Interviewer: The target is a DUF3168 domain-containing protein from Sphingomonas, with this sequence: MTSATAACEIMAYEQLDAGIAGASVFQDVPDDAPLPLIIIGDMESTPFASTDDPDRRITLTLVVVTEGDERAPCCDLQDQIETILAGQSFLVDGWNLHVSLESSDAALSDDGSGYVGTTILTILAFRED

The starting design is an 86-residue minibinder: SKEEKKEKRKAMVKLQIYLDYLLKYSEDEEEKKILKEIAKAANKGEKVTLEEIKELMEEAEDLLEEFKEEYPEEWKEIEEKLKELQ

Folding the sequences together gives this model.
């Protein structure tokens, strides 16, 4: 049986890989990965109803990395992520996933060579009866 | 109970739909702060009771009164999503 966390990762990868224009999507970033890229990052899982119940609330972090001196390409990719995932629902491996946008920000990278965008999603993962 | 669980699921999804739209379209930083606090309270996991979700829902609904007038097309989208929850 697929865990709620695994189902969320499958959903995020499949939806973003199919839907994002102009960036590569990675779960594990290879050393020479081309920019721009989107990283399916950390997930935190907590019980939704009770500890004994399978339903989960999951926080998923998505990271956008772009290069160049403009913020807009990073924000444009974050807009695409939001269009594909935020406010949407999916059924993956017996999990009903309800996705909500929690936060989104973009900041200049530490060395100033580009922008790093951080999008945080809250996902309600309900086990199919 | 099974019925109580279904009601909690629907209430939470409904609240998330409201917060998604309110946060996306709000231009007021104080309103955004309030909305983020509602979201944080709702996201406490298993400890959030159905009654607490309903109280948070009422707070969001108060903010939706102006939203309905300013964003009627987006309000239609919300209504359609809520209909699908039924």
């Amino acid at each position: 049986m697929t865990s709620a966390t695994a189902a969320c990762e499958i959903m995020a990868y499949e939806q973003l890989d199919a839907g994002i224009a102009g960036a590569s999507v990675f779960q594990d970033v290879p050393d020479d990965a081309p920019l721009p890229l989107i990283i399916i990052g950390d997930m935190e899982s907590t019980p939704f109803a009770s500890t004994d119940d399978p339903d989960r609330r999951i926080t998923l972090t998505l990271v956008v990395v772009t290069e160049g001196d403009e913020r807009a390409p990073c924000c444009d990719l974050q807009d695409q992520i939001e269009t594909i995932l935020a406010g949407q629902s999916f059924l993956v491996d017996g999990w009903n996933l309800h996705v909500s946008l929690e936060s989104s920000d973009a900041a200049l990278s530490d060395d100033g060579s580009g922008y790093v965008g951080t999008t945080i999603l809250t996902i309600l993962a309900f086990r199919e009866d | 109970s099974k019925e109580e669980k279904k009601e909690k699921r629907k209430a939470m999804v409904k609240l998330q739909i409201y917060l998604d739209y309110l946060l996306k379209y709000s231009e007021d930083e104080e309103e955004k702060k309030i909305l983020k606090e509602i979201a944080k309270a709702a996201n406490k996991g298993e400890k959030v009771t159905l009654e607490e979700i309903k109280e948070l829902m009422e707070e969001a609904e108060d903010l939706l009164e102006e939203f309905k007038e300013e964003y009627p097309e987006e309000w239609k989208e919300i209504e359609e999503k809520l209909k699908e929850l039924q």

How does it sit on the target?

Designer: Its first helix lies across the target's strands. Binder Met12, Val13 and Gln16 cover a patch formed by target Phe48, His98, Ser100, Leu124 and Phe126, while binder Lys5 and Arg9 reach an acidic loop. Binder Asn43, Glu46 and Lys81 add hydrogen bonds from outside that helix. These structures and all the binding effects, however plausible, are computed rather than measured.

Interviewer: What happens with lysine 8 to valine plus methionine 12 to arginine?

Designer: Both original residues rest against target Phe48. Lys8 also hydrogen-bonds to its backbone, and Met12 touches target Leu124. Predicted affinity decreases sharply, and no reliable binding position emerges. A charge on this greasy patch is probably costly, but either edit could be responsible.

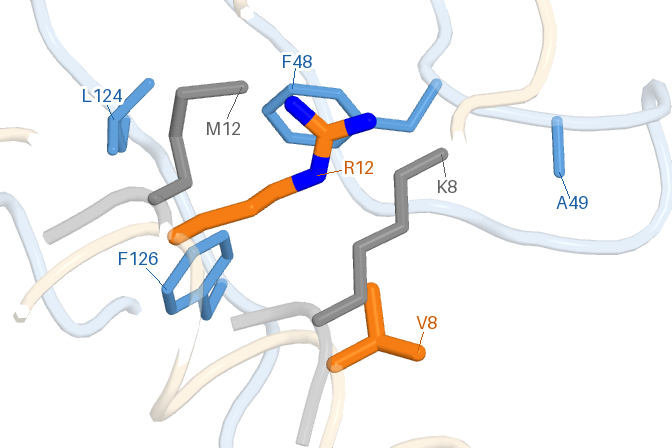
Lysine 8 to valine and methionine 12 to arginine near target Phe48 and Leu124, with old side chains gray, new ones orange and target residues blue. Here and below, any dashes link polar atoms that lie close in one sampled model; the text follows the consensus of the predictions, so the two can differ.

Interviewer: And lysine 47 to glycine?

Designer: This binder loop residue has no lasting contact with the target. Predicted binding is essentially unchanged, so the edit is not kept. Glycine just grazes target Pro47 and Phe48, while hydrogen bonds elsewhere are both gained and lost. The lysine seems dispensable.

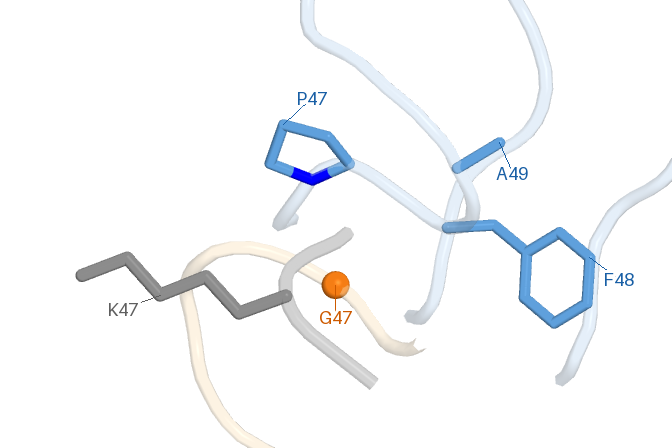
Lysine 47 to glycine beside target Pro47, Phe48 and Ala49.

Interviewer: What about arginine 9 to asparagine with glutamate 46 to tyrosine?

Designer: Arg9 forms a salt bridge with target Asp55, leans on Phe126 and hydrogen-bonds to the Arg127 backbone. Binder Glu46 runs along target residues 47 to 51, pairing backbones with Pro47 and Phe48. Predicted binding is much weaker, with no dependable pose. Two anchors change at once, so their effects can't be separated.

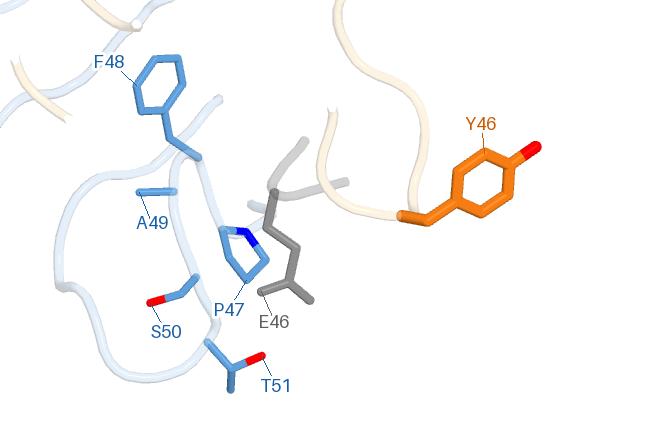
Glutamate 46 to tyrosine, overlaid on the earlier pose beside target Pro47 to Thr51.

Interviewer: Suppose valine 13 to leucine comes with aspartate 20 to asparagine?

Designer: Val13 sits against target His98 and Phe126, and binder Asp20 hydrogen-bonds to target Ser100. The pair is expected to reduce affinity greatly. The binder's placement becomes uncertain, leaving no contacts to explain why such conservative edits cost so much.

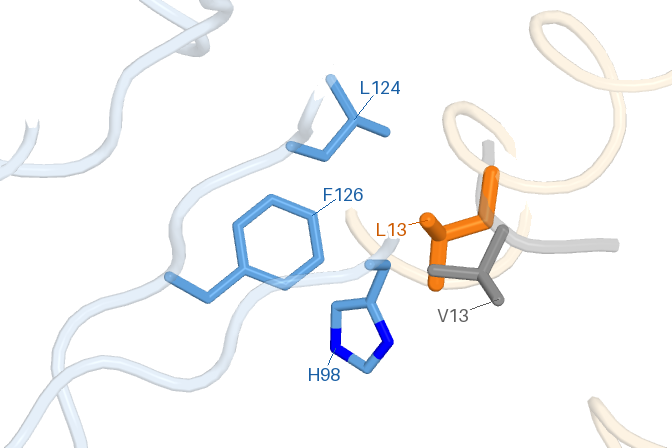
Valine 13 to leucine near target His98, Leu124 and Phe126.

Interviewer: What does arginine 9 to tyrosine do alone?

Designer: It replaces the residue linking target Asp55, Phe126 and Arg127. Predicted affinity decreases steeply, and the binder finds no convincing position. Tyrosine cannot form the salt bridge, and its rigid ring may fit poorly where a flexible chain lay.

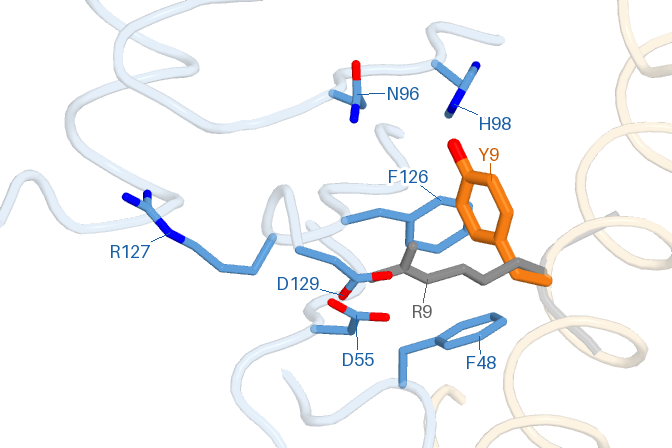
Arginine 9 to tyrosine, overlaid on the earlier pose near target Asp55, Phe126 and Arg127.

Interviewer: And arginine 9 to glutamate?

Designer: That reverses the charge facing target Asp55. Predicted affinity stays about level, and the starting design remains the best design so far. The binder adopts a different pose, however, where Glu9 has no consistent partner. Shifting may spare it the repulsion, so this doesn't show that the original pose tolerates an acid.

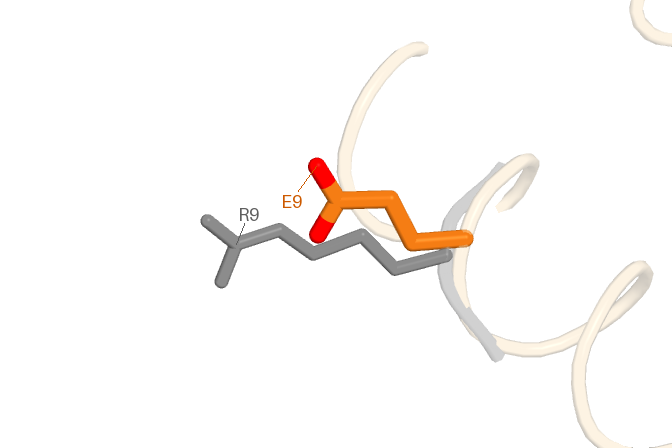
Arginine 9 to glutamate, with the old binder overlaid on the new pose and no target residue close enough to draw.

Interviewer: How does glutamate 46 to glycine fare?

Designer: Besides pairing backbones, Glu46 touches target Pro47, Ala49 and Ser50 and hydrogen-bonds to Thr51. Predicted binding is weaker, and the pose is unsettled. Glycine can still make backbone bonds, but it probably loosens the binder's loop and offers too little to pack against.

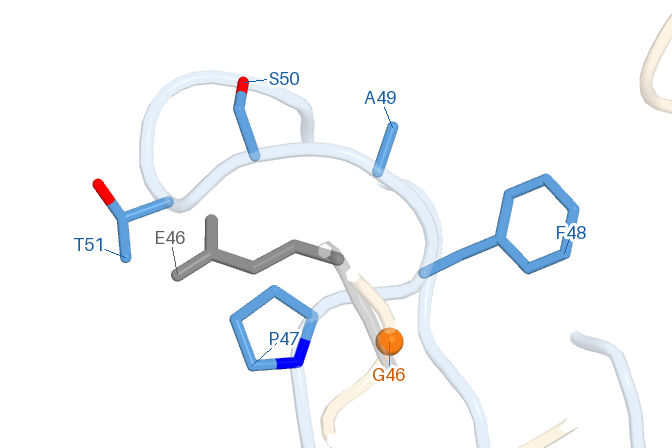
Glutamate 46 to glycine alongside target Pro47 to Thr51.

Interviewer: What about glutamine 16 to leucine?

Designer: Gln16 lies against target Ser100 and Leu124. The edit is expected to reduce affinity. No trustworthy pose results, so I can only infer that this partly polar spot suits an amide better than a branched hydrocarbon.

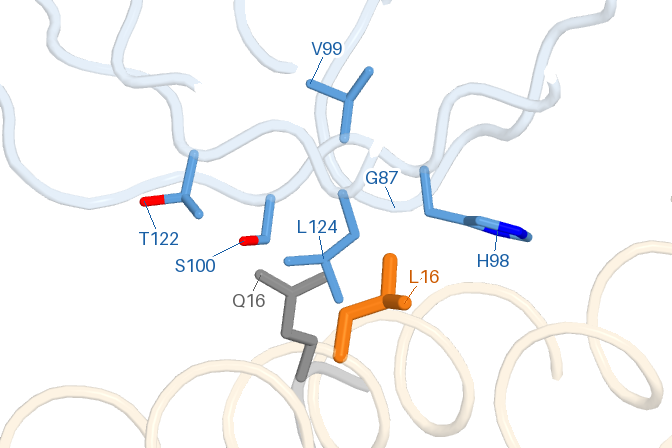
Glutamine 16 to leucine near target His98, Ser100 and Leu124.

Interviewer: And valine 13 to isoleucine with lysine 44 to glutamate?

Designer: Val13 touches target His98 and Phe126, while Lys44, in the binder's second helix, has no regular partner. Predicted affinity increases, making this the best design so far. Ile13 keeps the same neighbors, Glu44 stays unengaged, and binder Asn43 gains a hydrogen bond to target Arg57. Isoleucine may fill the patch better while keeping valine's branching near the backbone, though neither edit can be credited alone.

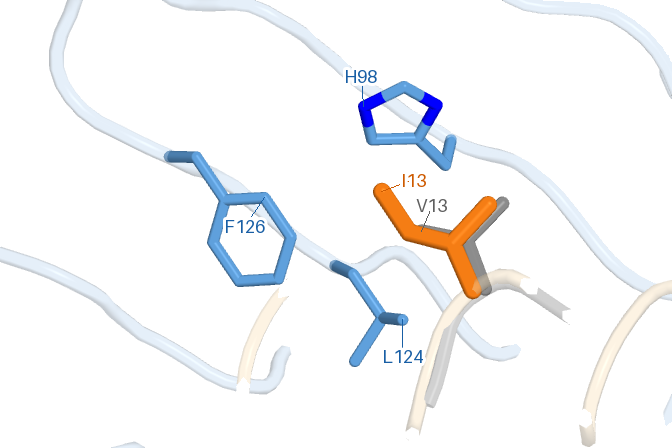
Valine 13 to isoleucine near target His98, Leu124 and Phe126.

Interviewer: With both carried forward, what does aspartate 20 to leucine do?

Designer: Asp20 touches target Ser100 and hydrogen-bonds to it. Predicted binding is weaker for this variant. The binder changes pose, putting Leu20 against target Thr122. Perhaps that polar contact helps hold this design in register.

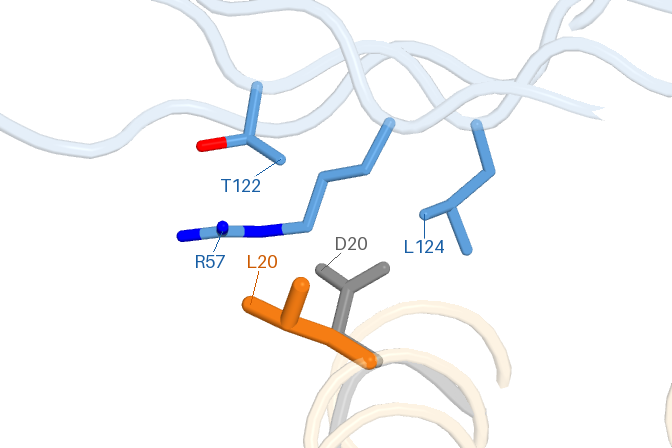
Aspartate 20 to leucine near target Arg57, Thr122 and Leu124, with the old binder overlaid on the new pose.

Interviewer: How about arginine 9 to lysine?

Designer: Arg9 still engages target Asp55, Phe126 and the Arg127 backbone. Predicted affinity decreases. Lysine keeps the first two contacts and adds target Phe48, and binder Asp20 gains a bond to the target's Leu101 backbone, but the Arg127 bond disappears. Arginine's broad tip seems better able to serve both polar partners.

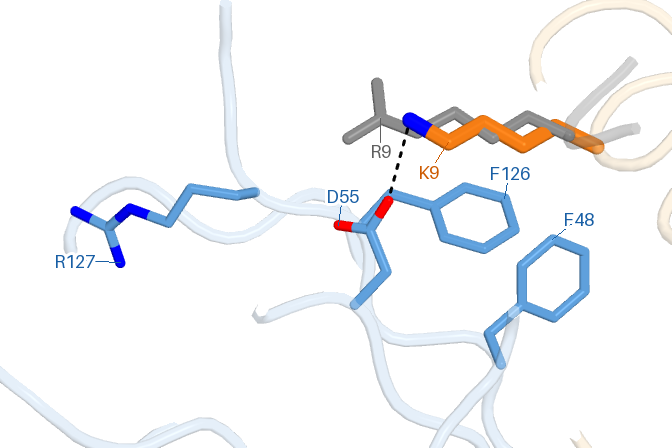
Arginine 9 to lysine among target Phe48, Asp55, Phe126 and Arg127.

Interviewer: What happens with alanine 39 to lysine?

Designer: Ala39, in the second helix, makes no sustained target contact. The edit is expected to enhance affinity, and it joins the best design so far. Lys39 hydrogen-bonds to target Ser100 and the Leu101 backbone, while binder Gln16 gains a bond to the target's His98 backbone. The long side chain probably reaches polar strand atoms that alanine cannot.

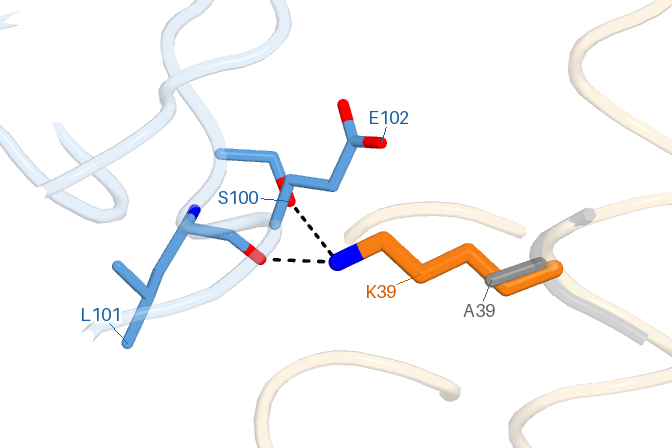
Alanine 39 to lysine near target Ser100, Leu101 and Glu102.

Interviewer: And arginine 9 to lysine in this new background?

Designer: Arg9 has the same partners as before, and predicted binding is again weaker. Lysine still misses the target's Arg127 backbone, and binder Lys8, Asn43 and Glu46 lose contacts too. New ones at target Gly87 and Gln88 apparently don't compensate.

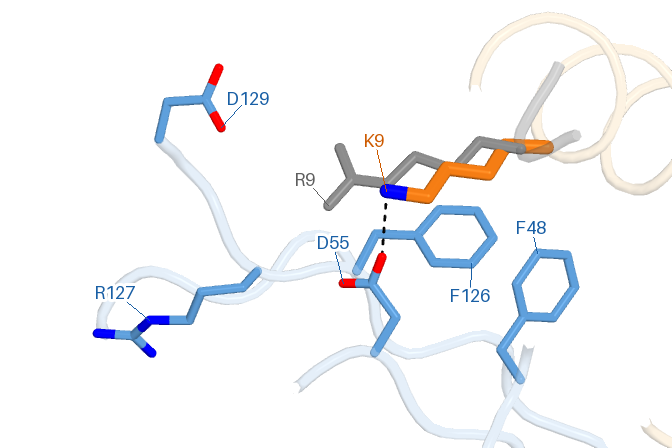
Arginine 9 to lysine near target Asp55, Phe126, Arg127 and Asp129.

Interviewer: What does asparagine 43 to tryptophan do?

Designer: Asn43, in the second helix, rests on target Arg57 and bonds to it through both backbone and side chain. Predicted affinity decreases. Tryptophan reaches target Leu124 but gives up the side-chain bond. Although binder Lys39 gains a salt bridge with target Glu102, binder Lys8 and Glu46 lose contacts at target Phe48 and Pro47. The bulky ring may nudge that edge away.

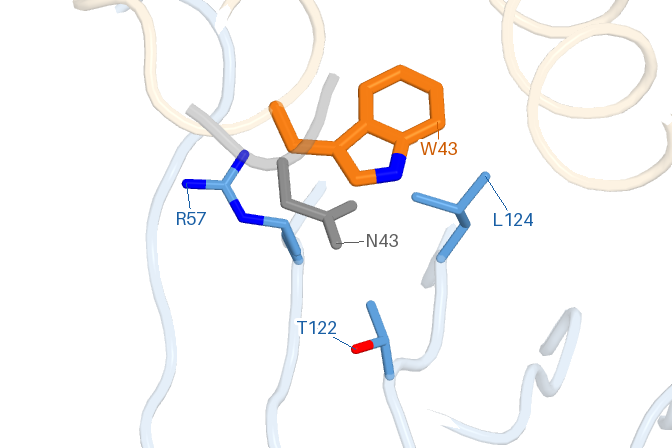
Asparagine 43 to tryptophan near target Arg57, Thr122 and Leu124.

Interviewer: What about aspartate 20 to leucine on the best design so far?

Designer: Once more it removes a hydrogen bond to target Ser100. Here predicted binding is stronger, and the edit is kept. Leu20 settles against target Ala86, while binder Lys39 trades its earlier bonds for one to the target's Glu102 backbone. Only Lys39 distinguishes this from the earlier leucine variant, so it may hold the register, freeing position 20 for a nonpolar contact.

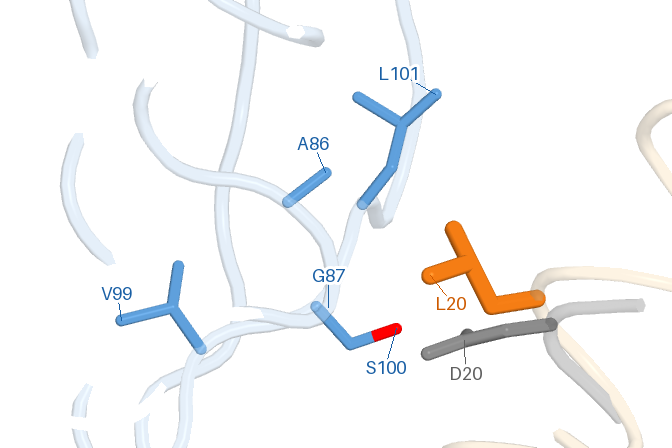
Aspartate 20 to leucine near target Ala86, Gly87 and Ser100.

Interviewer: And glutamate 46 to proline?

Designer: Glu46 now touches target Pro47 and Ala49, pairing backbones with the former. Predicted affinity hardly moves, so glutamate stays. Proline keeps both packing contacts, though that backbone bond goes, as does the one from binder Lys8 to target Phe48. Set beside glycine, this suggests packing and loop stiffness matter more than charge.

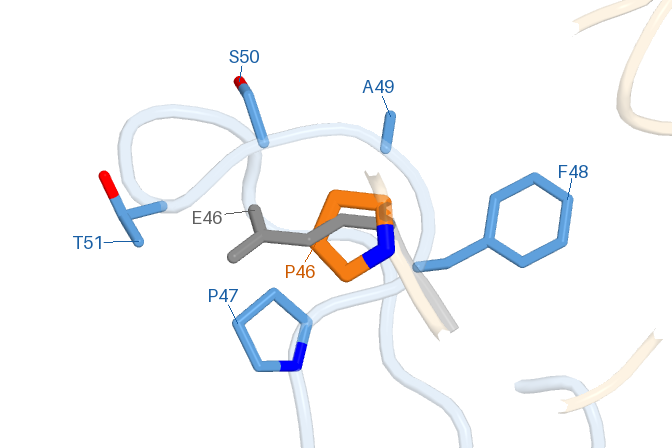
Glutamate 46 to proline beside target Pro47, Phe48 and Ala49.

Interviewer: How does leucine 20 to asparagine fare?

Designer: Leu20 leans on target Ala86, and replacing it is expected to reduce affinity substantially. Asparagine only brushes target Gly87 and Ser100, although binder Lys39 regains its bond to the target's Leu101 backbone. It seems to supply neither leucine's packing nor aspartate's hydrogen bond.

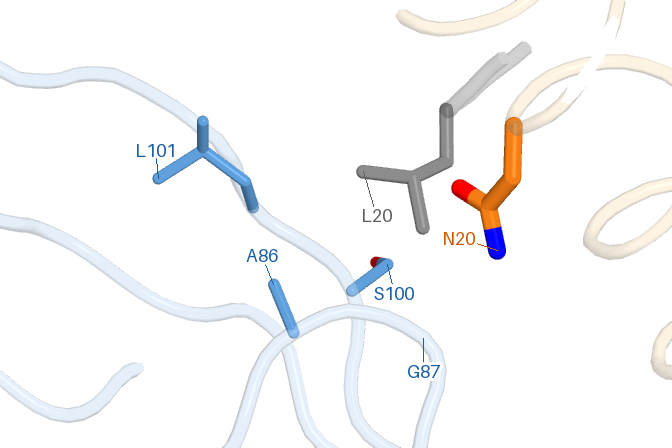
Leucine 20 to asparagine near target Ala86, Gly87 and Ser100.

Interviewer: What about lysine 5 to arginine?

Designer: Lys5 touches target Asp53 and forms salt bridges with it and Asp55. Predicted binding is much the same, so lysine remains. Arginine engages only Asp53, which suggests that a positive charge near that residue is enough.

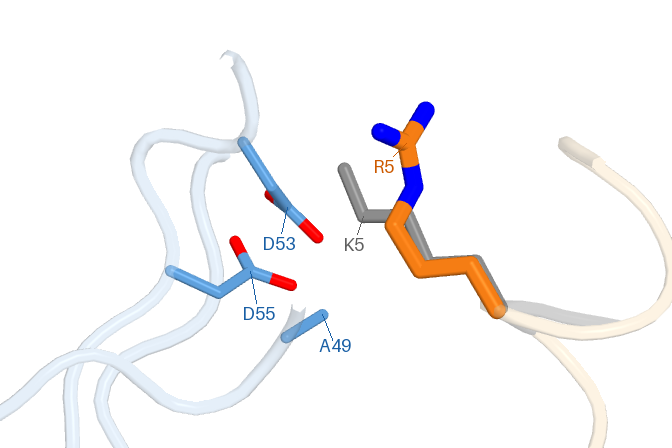
Lysine 5 to arginine near target Ala49, Asp53 and Asp55.

Interviewer: Which design comes out best overall?

Designer: The one carrying valine 13 to isoleucine, lysine 44 to glutamate, alanine 39 to lysine and aspartate 20 to leucine. Its predicted binding is far stronger than the starting design's, and its interface is modelled with confidence. Its sequence is: SKEEKKEKRKAMIKLQIYLLYLLKYSEDEEEKKILKEIKKAANEGEKVTLEEIKELMEEAEDLLEEFKEEYPEEWKEIEEKLKELQ

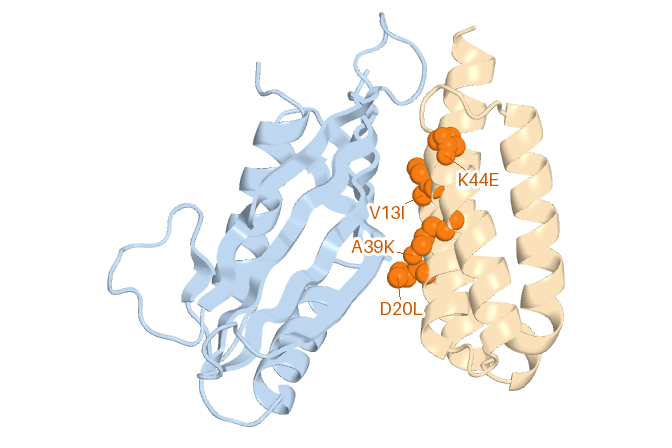
The whole final complex, with the target pale blue, the binder pale orange and side chains that differ from the start as orange spheres.

Interviewer: So what does this target want from a binder?

Designer: The predictions favor a nonpolar center with polar anchors around it. Binder Met12 and Ile13 cover target Phe48, Leu124, His98 and Phe126, with binder Gln16 supplying an amide alongside. At the target's acidic loop, binder position 5 takes lysine or arginine, but in this pose position 9 prefers arginine, which also reaches the target backbone.

From the second helix, they favor Lys39 reaching the target strand around Glu102, and a compact Asn43 against target Arg57. With Lys39 present, leucine is preferred at binder position 20; without it, aspartate is. Binder position 46 appears to need packing against target Pro47 and Ala49, which glutamate or proline provides.

They disfavor tyrosine or lysine at binder position 9, leucine at 16, asparagine at 20, tryptophan at 43 and glycine at 46. A charge at position 12 also looks risky, though that evidence comes only from a paired edit.